# Nanobody variants against a P-II family nitrogen regulator

The target was a P-II family nitrogen regulator from Planctomycetales.

Target sequence: MSDSSERFTLFVIILNQPDLLDDVLTGFLDIGVQGATVLESRGMGQIIRQEMPIFAGLAGMFGENTGSRMIFSVMPEGLAESVFKLVDEVAQQVNSPGAAVCFTLPVDQFRLPKR

Starting nanobody, numbered sequentially along the chain: QVQLVESGGGLVQAGDSLRLSCAASGRPVVFRAMAWFRQAPGKEREFVAAIIWIVEKTYYADSVRGRFTISKDNAKNTVNLRMNSLKSEDTAIYYCAAAVRGFRFDPYDPDDYNYWGQGTQVTVSS

Backbone model:
């Protein structure tokens, strides 16, 4: 049985403005988050704007780099509040509503491969 | 454009205290750290204190440790330097500096800071 004082959480960040990624990752370093995985992603609104004929012209007007990033990291539960604060501060530097969305999920078991 | 504006400098006597403030204004920028540097006439700019923005970890030059305190103000994007037990050798122009993102960052190195204020004069007379 794992030590109950070392509870872990899965922290998920969806960045709808991918140029904020470096700001998030450098903040992770300062907070002590030891690792994260970054996936390229597209949100539903982005897909609708690109795939429907009436919105296709608008997507061209806003440029081609409208993708998102999904960042997730298993971390000690105690770091989560610092990461929420980081995301709030990073998102404040831009004037785009919904620049970032984040949430946590409990992690029942966390194991690294044995060596 | 980001501007850093220092305030609180002046002429004081040795042993006195002084509080410097630095506020950032202009375009929103995510700061990694804010710091104070100082430069006396004929000397190179030297590190005084720094604070890492998110975690509020602080760094001090040995010459000011225990006498100066850097802190993040309740006001957003504002940093303060409380200077106690001032000495004549503390006389200098004090510059506020801010660093943005970058994976290699040394809080003591002035070359790692991207924005600088115009400076505020602190003069300590005996």
């Amino acid at each position: 049985m794992s030590d109950s004082s070392e509870r872990f959480t899965l922290f998920v960040i969806i960045l709808n403005q991918p140029d904020l990624l470096d700001d998030v990752l450098t903040g992770f370093l300062d907070i002590g988050v030891q690792g994260a995985t970054v996936l390229e992603s597209r949100g539903m609104g982005q897909i609708i704007r690109q795939e429907m004929p009436i919105f296709a012209g608008l997507a061209g007007m806003f440029g081609e780099n409208t993708g998102s990033r999904m960042i997730f990291s298993v971390m000690p539960e105690g770091l989560a509040e610092s990461v929420f604060k980081l995301v709030d501060e990073v998102a404040q530097q831009v004037n785009s509503p919904g620049a970032a969305v984040c949430f946590t999920l409990p992690v029942d078991q966390f194991r690294l491969p044995k060596r | 454009q980001v501007q850093l504006v220092e305030s609180g400098g002046g002429l004081v006597q040795a042993g006195d205290s002084l509080r410097l403030s630095c506020a950032a204004s202009g375009r929103p920028v995510v700061f990694r750290a804010m710091a104070w540097f100082r430069q006396a006439p004929g000397k190179e700019r030297e590190f005084v204190a720094a604070i890492i923005w998110i975690v509020e970890k602080t760094y001090y030059a040995d010459s000011v440790r225990g006498r100066f305190t850097i802190s993040k103000d309740n006001a957003k994007n504002t940093v303060n330097l409380r200077m106690n037990s001032l000495k004549s050798e503390d006389t200098a122009i004090y510059y506020c500096a801010a660093a943005v993102r970058g994976f290699r960052f040394d809080p003591y190195d002035p070359d790692d800071y991207n924005y600088w204020g115009q400076g505020t004069q602190v003069t300590v007379s005996s």

All structures and outcomes here reflect a prediction model's view of the interface, not laboratory measurements.

1. Per the model, the binder mutations R32H, I52K and G102Q probably lowered affinity sharply from the starting design, which stayed the baseline. Binder R32 had formed a salt bridge with target D30, binder I52 had packed against the same aspartate, and binder G102 had grazed target T26. The variant could not be placed reliably. A shorter, mostly neutral histidine would be a poor partner for an aspartate, though any of the mutations could have contributed.

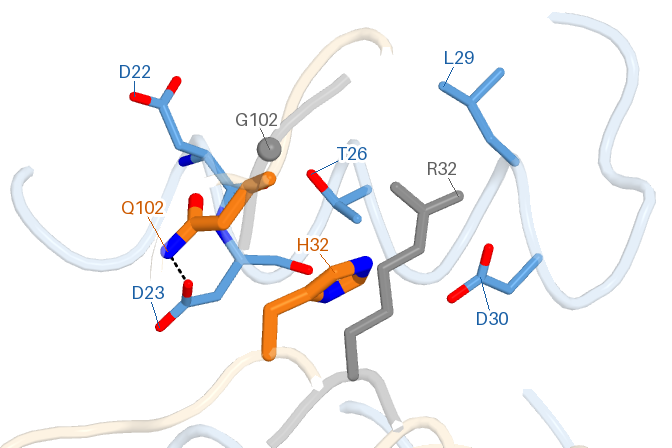
R32H and G102Q near target T26, L29 and D30, with old side chains gray, new ones orange and target residues blue. These views use one predicted model apiece and draw its polar contacts as dashes; the description keeps to bonds found in a majority of the models.

2. The V29Q/G102K variant gave a gain in predicted binding and became the baseline. In CDR1, Q29 gave up valine's light contact with target Q93, while in CDR3, K102 only brushed target T26, as glycine had. Binder I54 gained packing against target K85, and binder V55 against target D30, but binder W53, I54 and K72 lost their contacts with target E89. Extra positive charge may have suited this acidic surface, although the direct contacts did not explain the gain.

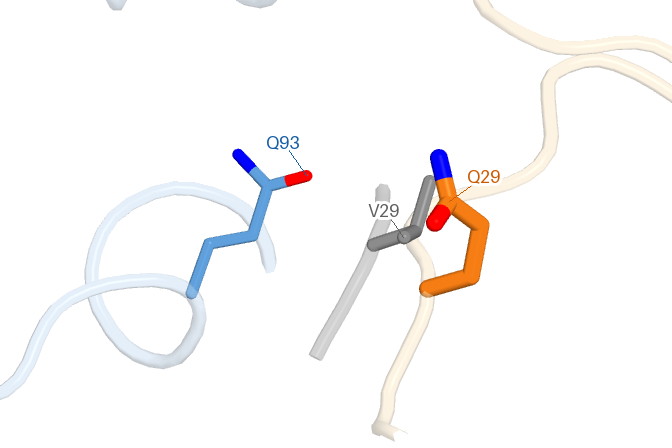
V29Q beside target Q93.

3. V30L with R32K produced much looser predicted binding than the baseline. In the binder's CDR1, V30 had rested on target Q93 and R32 had paired with target D30. No dependable pose emerged for the variant. Lysine kept the charge, so arginine's reach and broad hydrogen-bonding group may have mattered, but a poor fit of leucine was also possible.

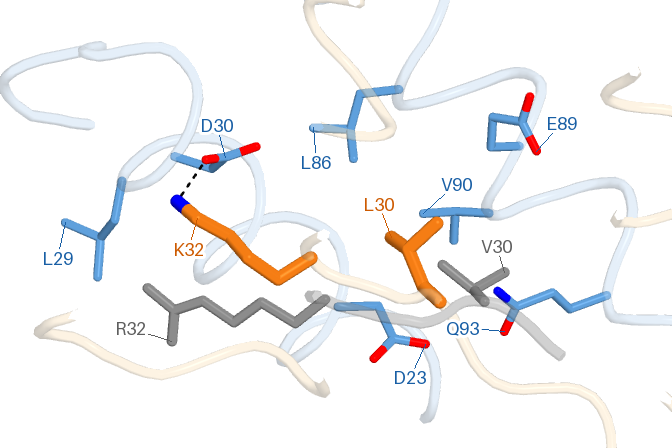
V30L and R32K with target D23, D30, E89 and Q93.

4. Against the baseline, the V30Y/N114D variant ranked lower for predicted binding. Binder Y30 lay against target Q93 as valine had, and position 114 in CDR3 made no lasting target contact before or after. The binder shifted, its R32 losing packing against target D30 and its I54 against target I31 and K85. In this setting, the larger ring may have been accommodated at the expense of other contacts.

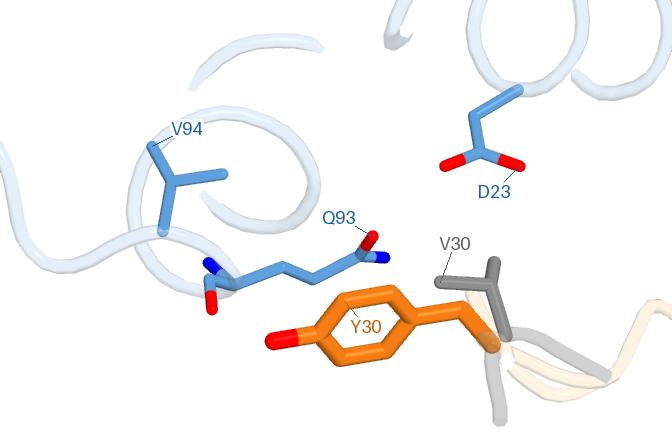
V30Y near target D23, Q93 and V94, with the old binder laid onto the new pose.

5. According to the model, I54A with F103L probably cut affinity far below the baseline. In CDR2, I54 had packed against target I31, K85 and L86, and in CDR3, F103 had covered target D22, L25 and T26. The variant had no convincing placement. Both mutations reduced hydrophobic side chains that lay against the target's helices, a plausible cause whose parts could not be separated.

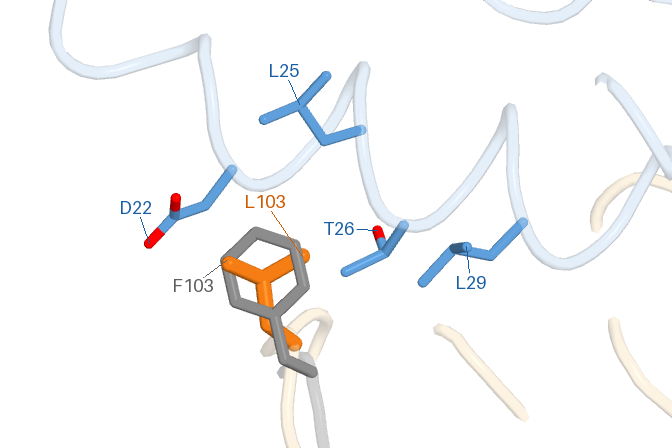
F103L with target D22, L25, T26 and L29.

6. For R32D/I54T/F103L, the result was a large loss of predicted binding relative to the baseline. The model could not settle on a pose. Aspartate at binder position 32 would put a like charge where arginine had paired with target D30. Threonine and leucine would offer less nonpolar surface around target I31 and L25, respectively, so each mutation was a possible liability.

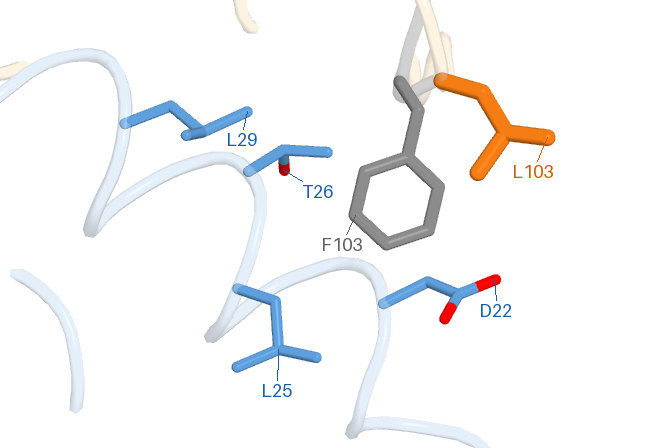
F103L near target D22, L25, T26 and L29, with the variant laid onto the baseline pose.

7. V30Q, I52H and R101T together produced looser modelled binding than the baseline. Binder R101 had packed against target D23 and formed a salt bridge with target D30, whereas the short, neutral threonine just reached target T26. Binder Q30 only skimmed target E89 and Q93, and binder H52 kept the contact with target D30. Elsewhere, binder K102 gained a salt bridge to target D23, while binder I54 exchanged target I31 for E89 and binder F103 lost its packing on target T26. The new contacts apparently did not make up for the old.

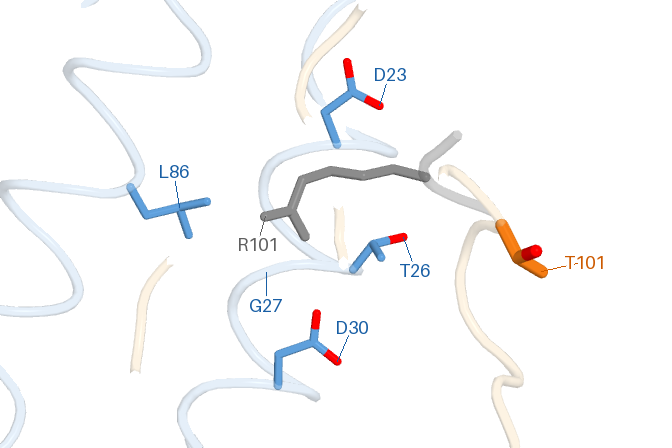
R101T with target D23, T26, G27 and D30.

8. Benchmarked against the baseline, Q29I/V30I ranked about equally for predicted binding and was not carried forward. Binder position 29 still had no steady partner. Binder I30 extended valine's contact with target Q93 to E89 and V90, and salt bridges returned from binder E56 and K72 to target K85 and E89, respectively. A slightly larger branched side chain seemed to be tolerated, but the added contacts brought no evident benefit.

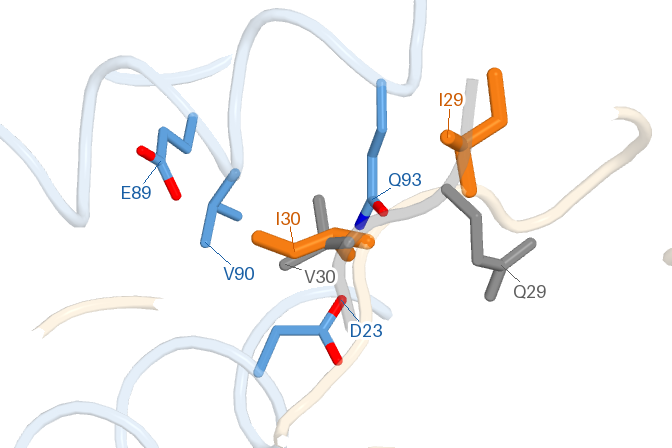
Q29I and V30I with target D23, E89, V90 and Q93.

9. In the model's view, V55T with R101I probably left affinity far lower than the baseline's. In CDR2, V55 had rested against target D30 and I31, while in CDR3, R101 had spanned target D23 and D30. No reliable complex was obtained. Losing a positive charge beside these aspartates, or putting a hydroxyl beside the target's isoleucine, could have been responsible.

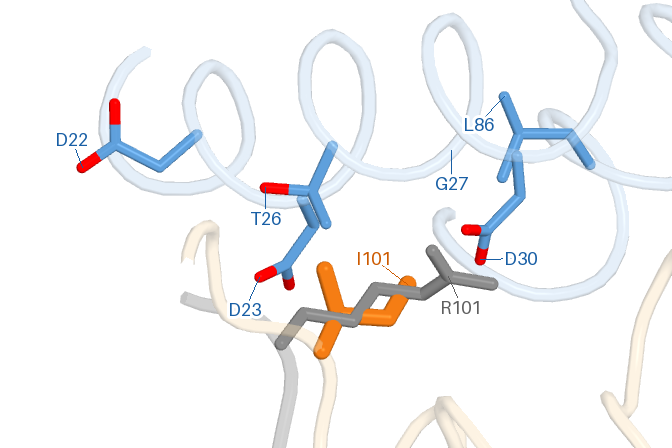
R101I with target D22, D23, T26 and D30.

10. The I54A/E56D variant showed a loss of predicted binding relative to the baseline. Binder A54 still met target I31 but lacked isoleucine's packing against target K85 and L86. Binder E56 had lightly touched target K85, and the shorter aspartate held no steady contact. Reduced reach from CDR2 was a likely explanation. I54A was compatible with a defined pose here, which hinted that F103L had contributed to the larger loss in variant 5.

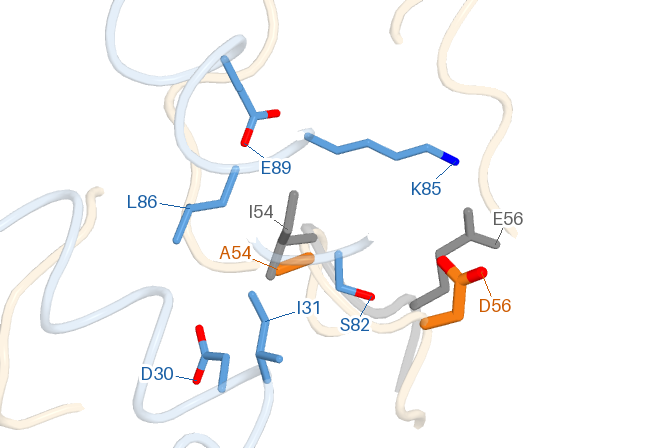
I54A and E56D with target I31, K85 and L86.

11. R32H with E56Y produced far looser predicted binding than the baseline. The mutations replaced the binder arginine paired with target D30 and a glutamate only marginally in contact with target K85, and the variant's placement was uncertain. Loss of the salt bridge would fit the earlier variants that replaced binder R32, although the bulky tyrosine could also have interfered.

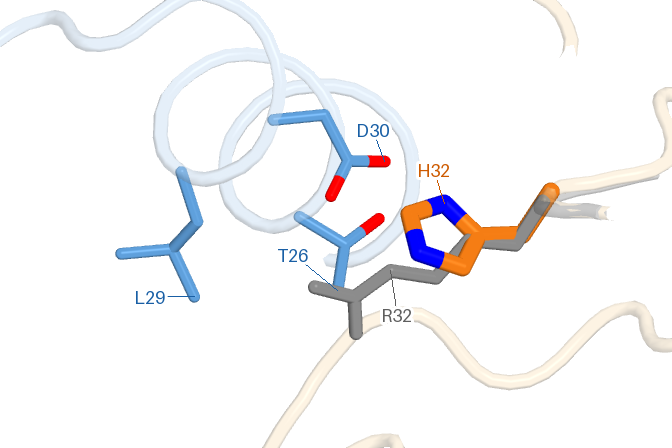
R32H near target T26, L29 and D30, with the variant laid onto the baseline pose.

12. Compared with the baseline, E56Y/F103E ranked far lower for predicted binding. It yielded no trustworthy pose. Binder E56 had only grazed target K85, whereas binder F103 had lain across target D22, L25 and T26. Glutamate would remove that aromatic packing and bring negative charge near target D22. This was a reasonable explanation, but the share of E56Y remained unknown.

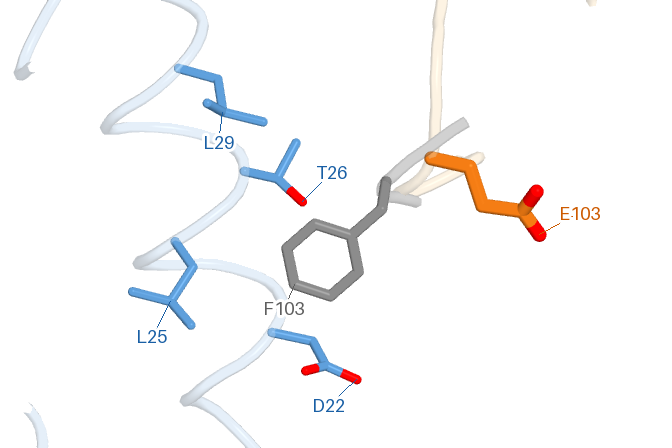
F103E with target D22, L25, T26 and L29.

13. Per the model, R32L with R101G probably reduced affinity greatly from the baseline. Both binder arginines had formed salt bridges with target D30, and the variant could not be positioned with confidence. Neither leucine nor glycine could pair with a carboxylate, and glycine may also have made CDR3 more flexible.

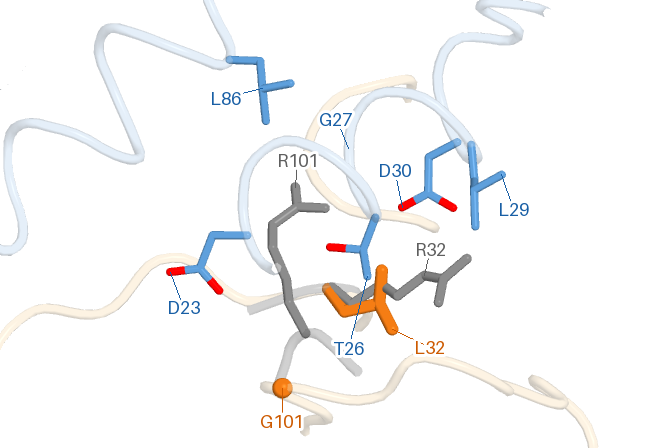
R32L and R101G near target D23, T26 and D30, with the variant laid onto the baseline pose.

14. For V30Y/F31I/N114D, the result was a large gain in predicted binding, and this variant became the baseline. Where valine had packed only against target Q93, binder Y30 reached target D23, L86, E89, V90 and Q93. Binder R32 gained packing on target T26, and binder K102 packed against target D22 and formed a salt bridge with target D23. Binder V55, R101 and F103 lost packing against target D30, D23 and T26, respectively. Binder positions 31 and 114 had no steady target contact before or after, yet F31I was the only difference from variant 4. It therefore made the difference in this background, perhaps by letting CDR1 seat the tyrosine between the target's helices.

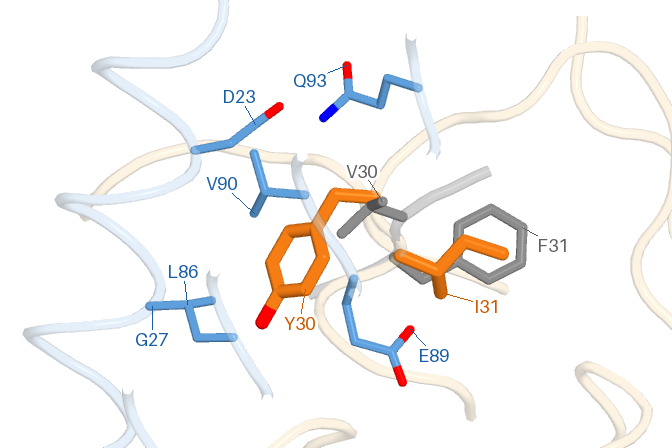
V30Y and F31I with target D23, L86, E89, V90 and Q93.

15. Y30W with I54P produced much looser modelled binding than the new baseline. Binder Y30 had bridged the target's helices, and binder I54 had lain against target I31, K85 and L86. The variant had no well-defined pose. Tryptophan may have been too large for the tyrosine's site, or proline may have distorted CDR2 while giving up isoleucine's packing.

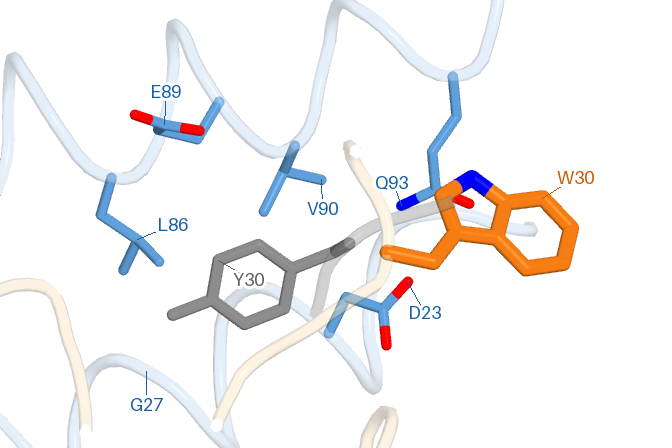
Y30W near target D23, L86, E89, V90 and Q93, with the variant laid onto the baseline pose.

The best design overall was variant 14, predicted to bind far better than the start and modelled with a confident interface. It carried V29Q and G102K from variant 2, together with V30Y, F31I and N114D.

Final sequence: QVQLVESGGGLVQAGDSLRLSCAASGRPQYIRAMAWFRQAPGKEREFVAAIIWIVEKTYYADSVRGRFTISKDNAKNTVNLRMNSLKSEDTAIYYCAAAVRKFRFDPYDPDDYDYWGQGTQVTVSS

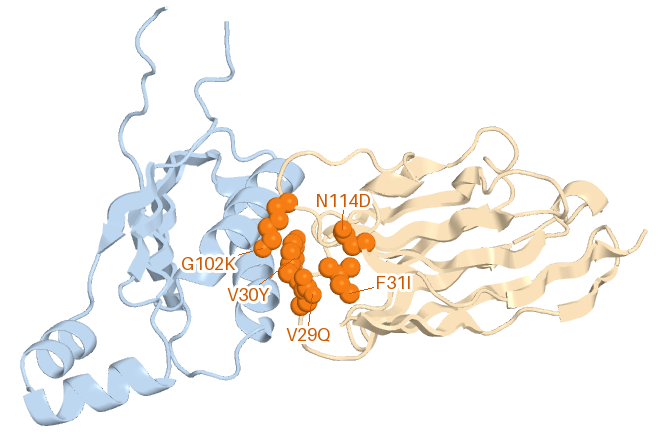
The whole final complex, with the target pale blue, the binder pale orange and side chains that differ from the start as orange spheres.

The predictions favored positive side chains facing the target's acidic helix, with binder R32 paired to target D30 and binder K102 beside target D22 and D23. They also favored aromatic and aliphatic packing: binder Y30 between target D23 and the L86 to Q93 stretch, binder F103 on target D22 and L25, and binder I54 on target I31, K85 and L86, flanked by binder I52 on target D30 and binder V55 on target I31. The tyrosine was favored only with isoleucine beside it at binder position 31, so a residue without steady target contact also mattered.

The predictions disfavored variants that replaced binder R32 (even with lysine), removed the charge of R101, shortened I54, lost the F103 ring, or combined Y30W with I54P. These mutations always came with others, so their individual costs were inferred, and R101 was no longer a main contact in the final design.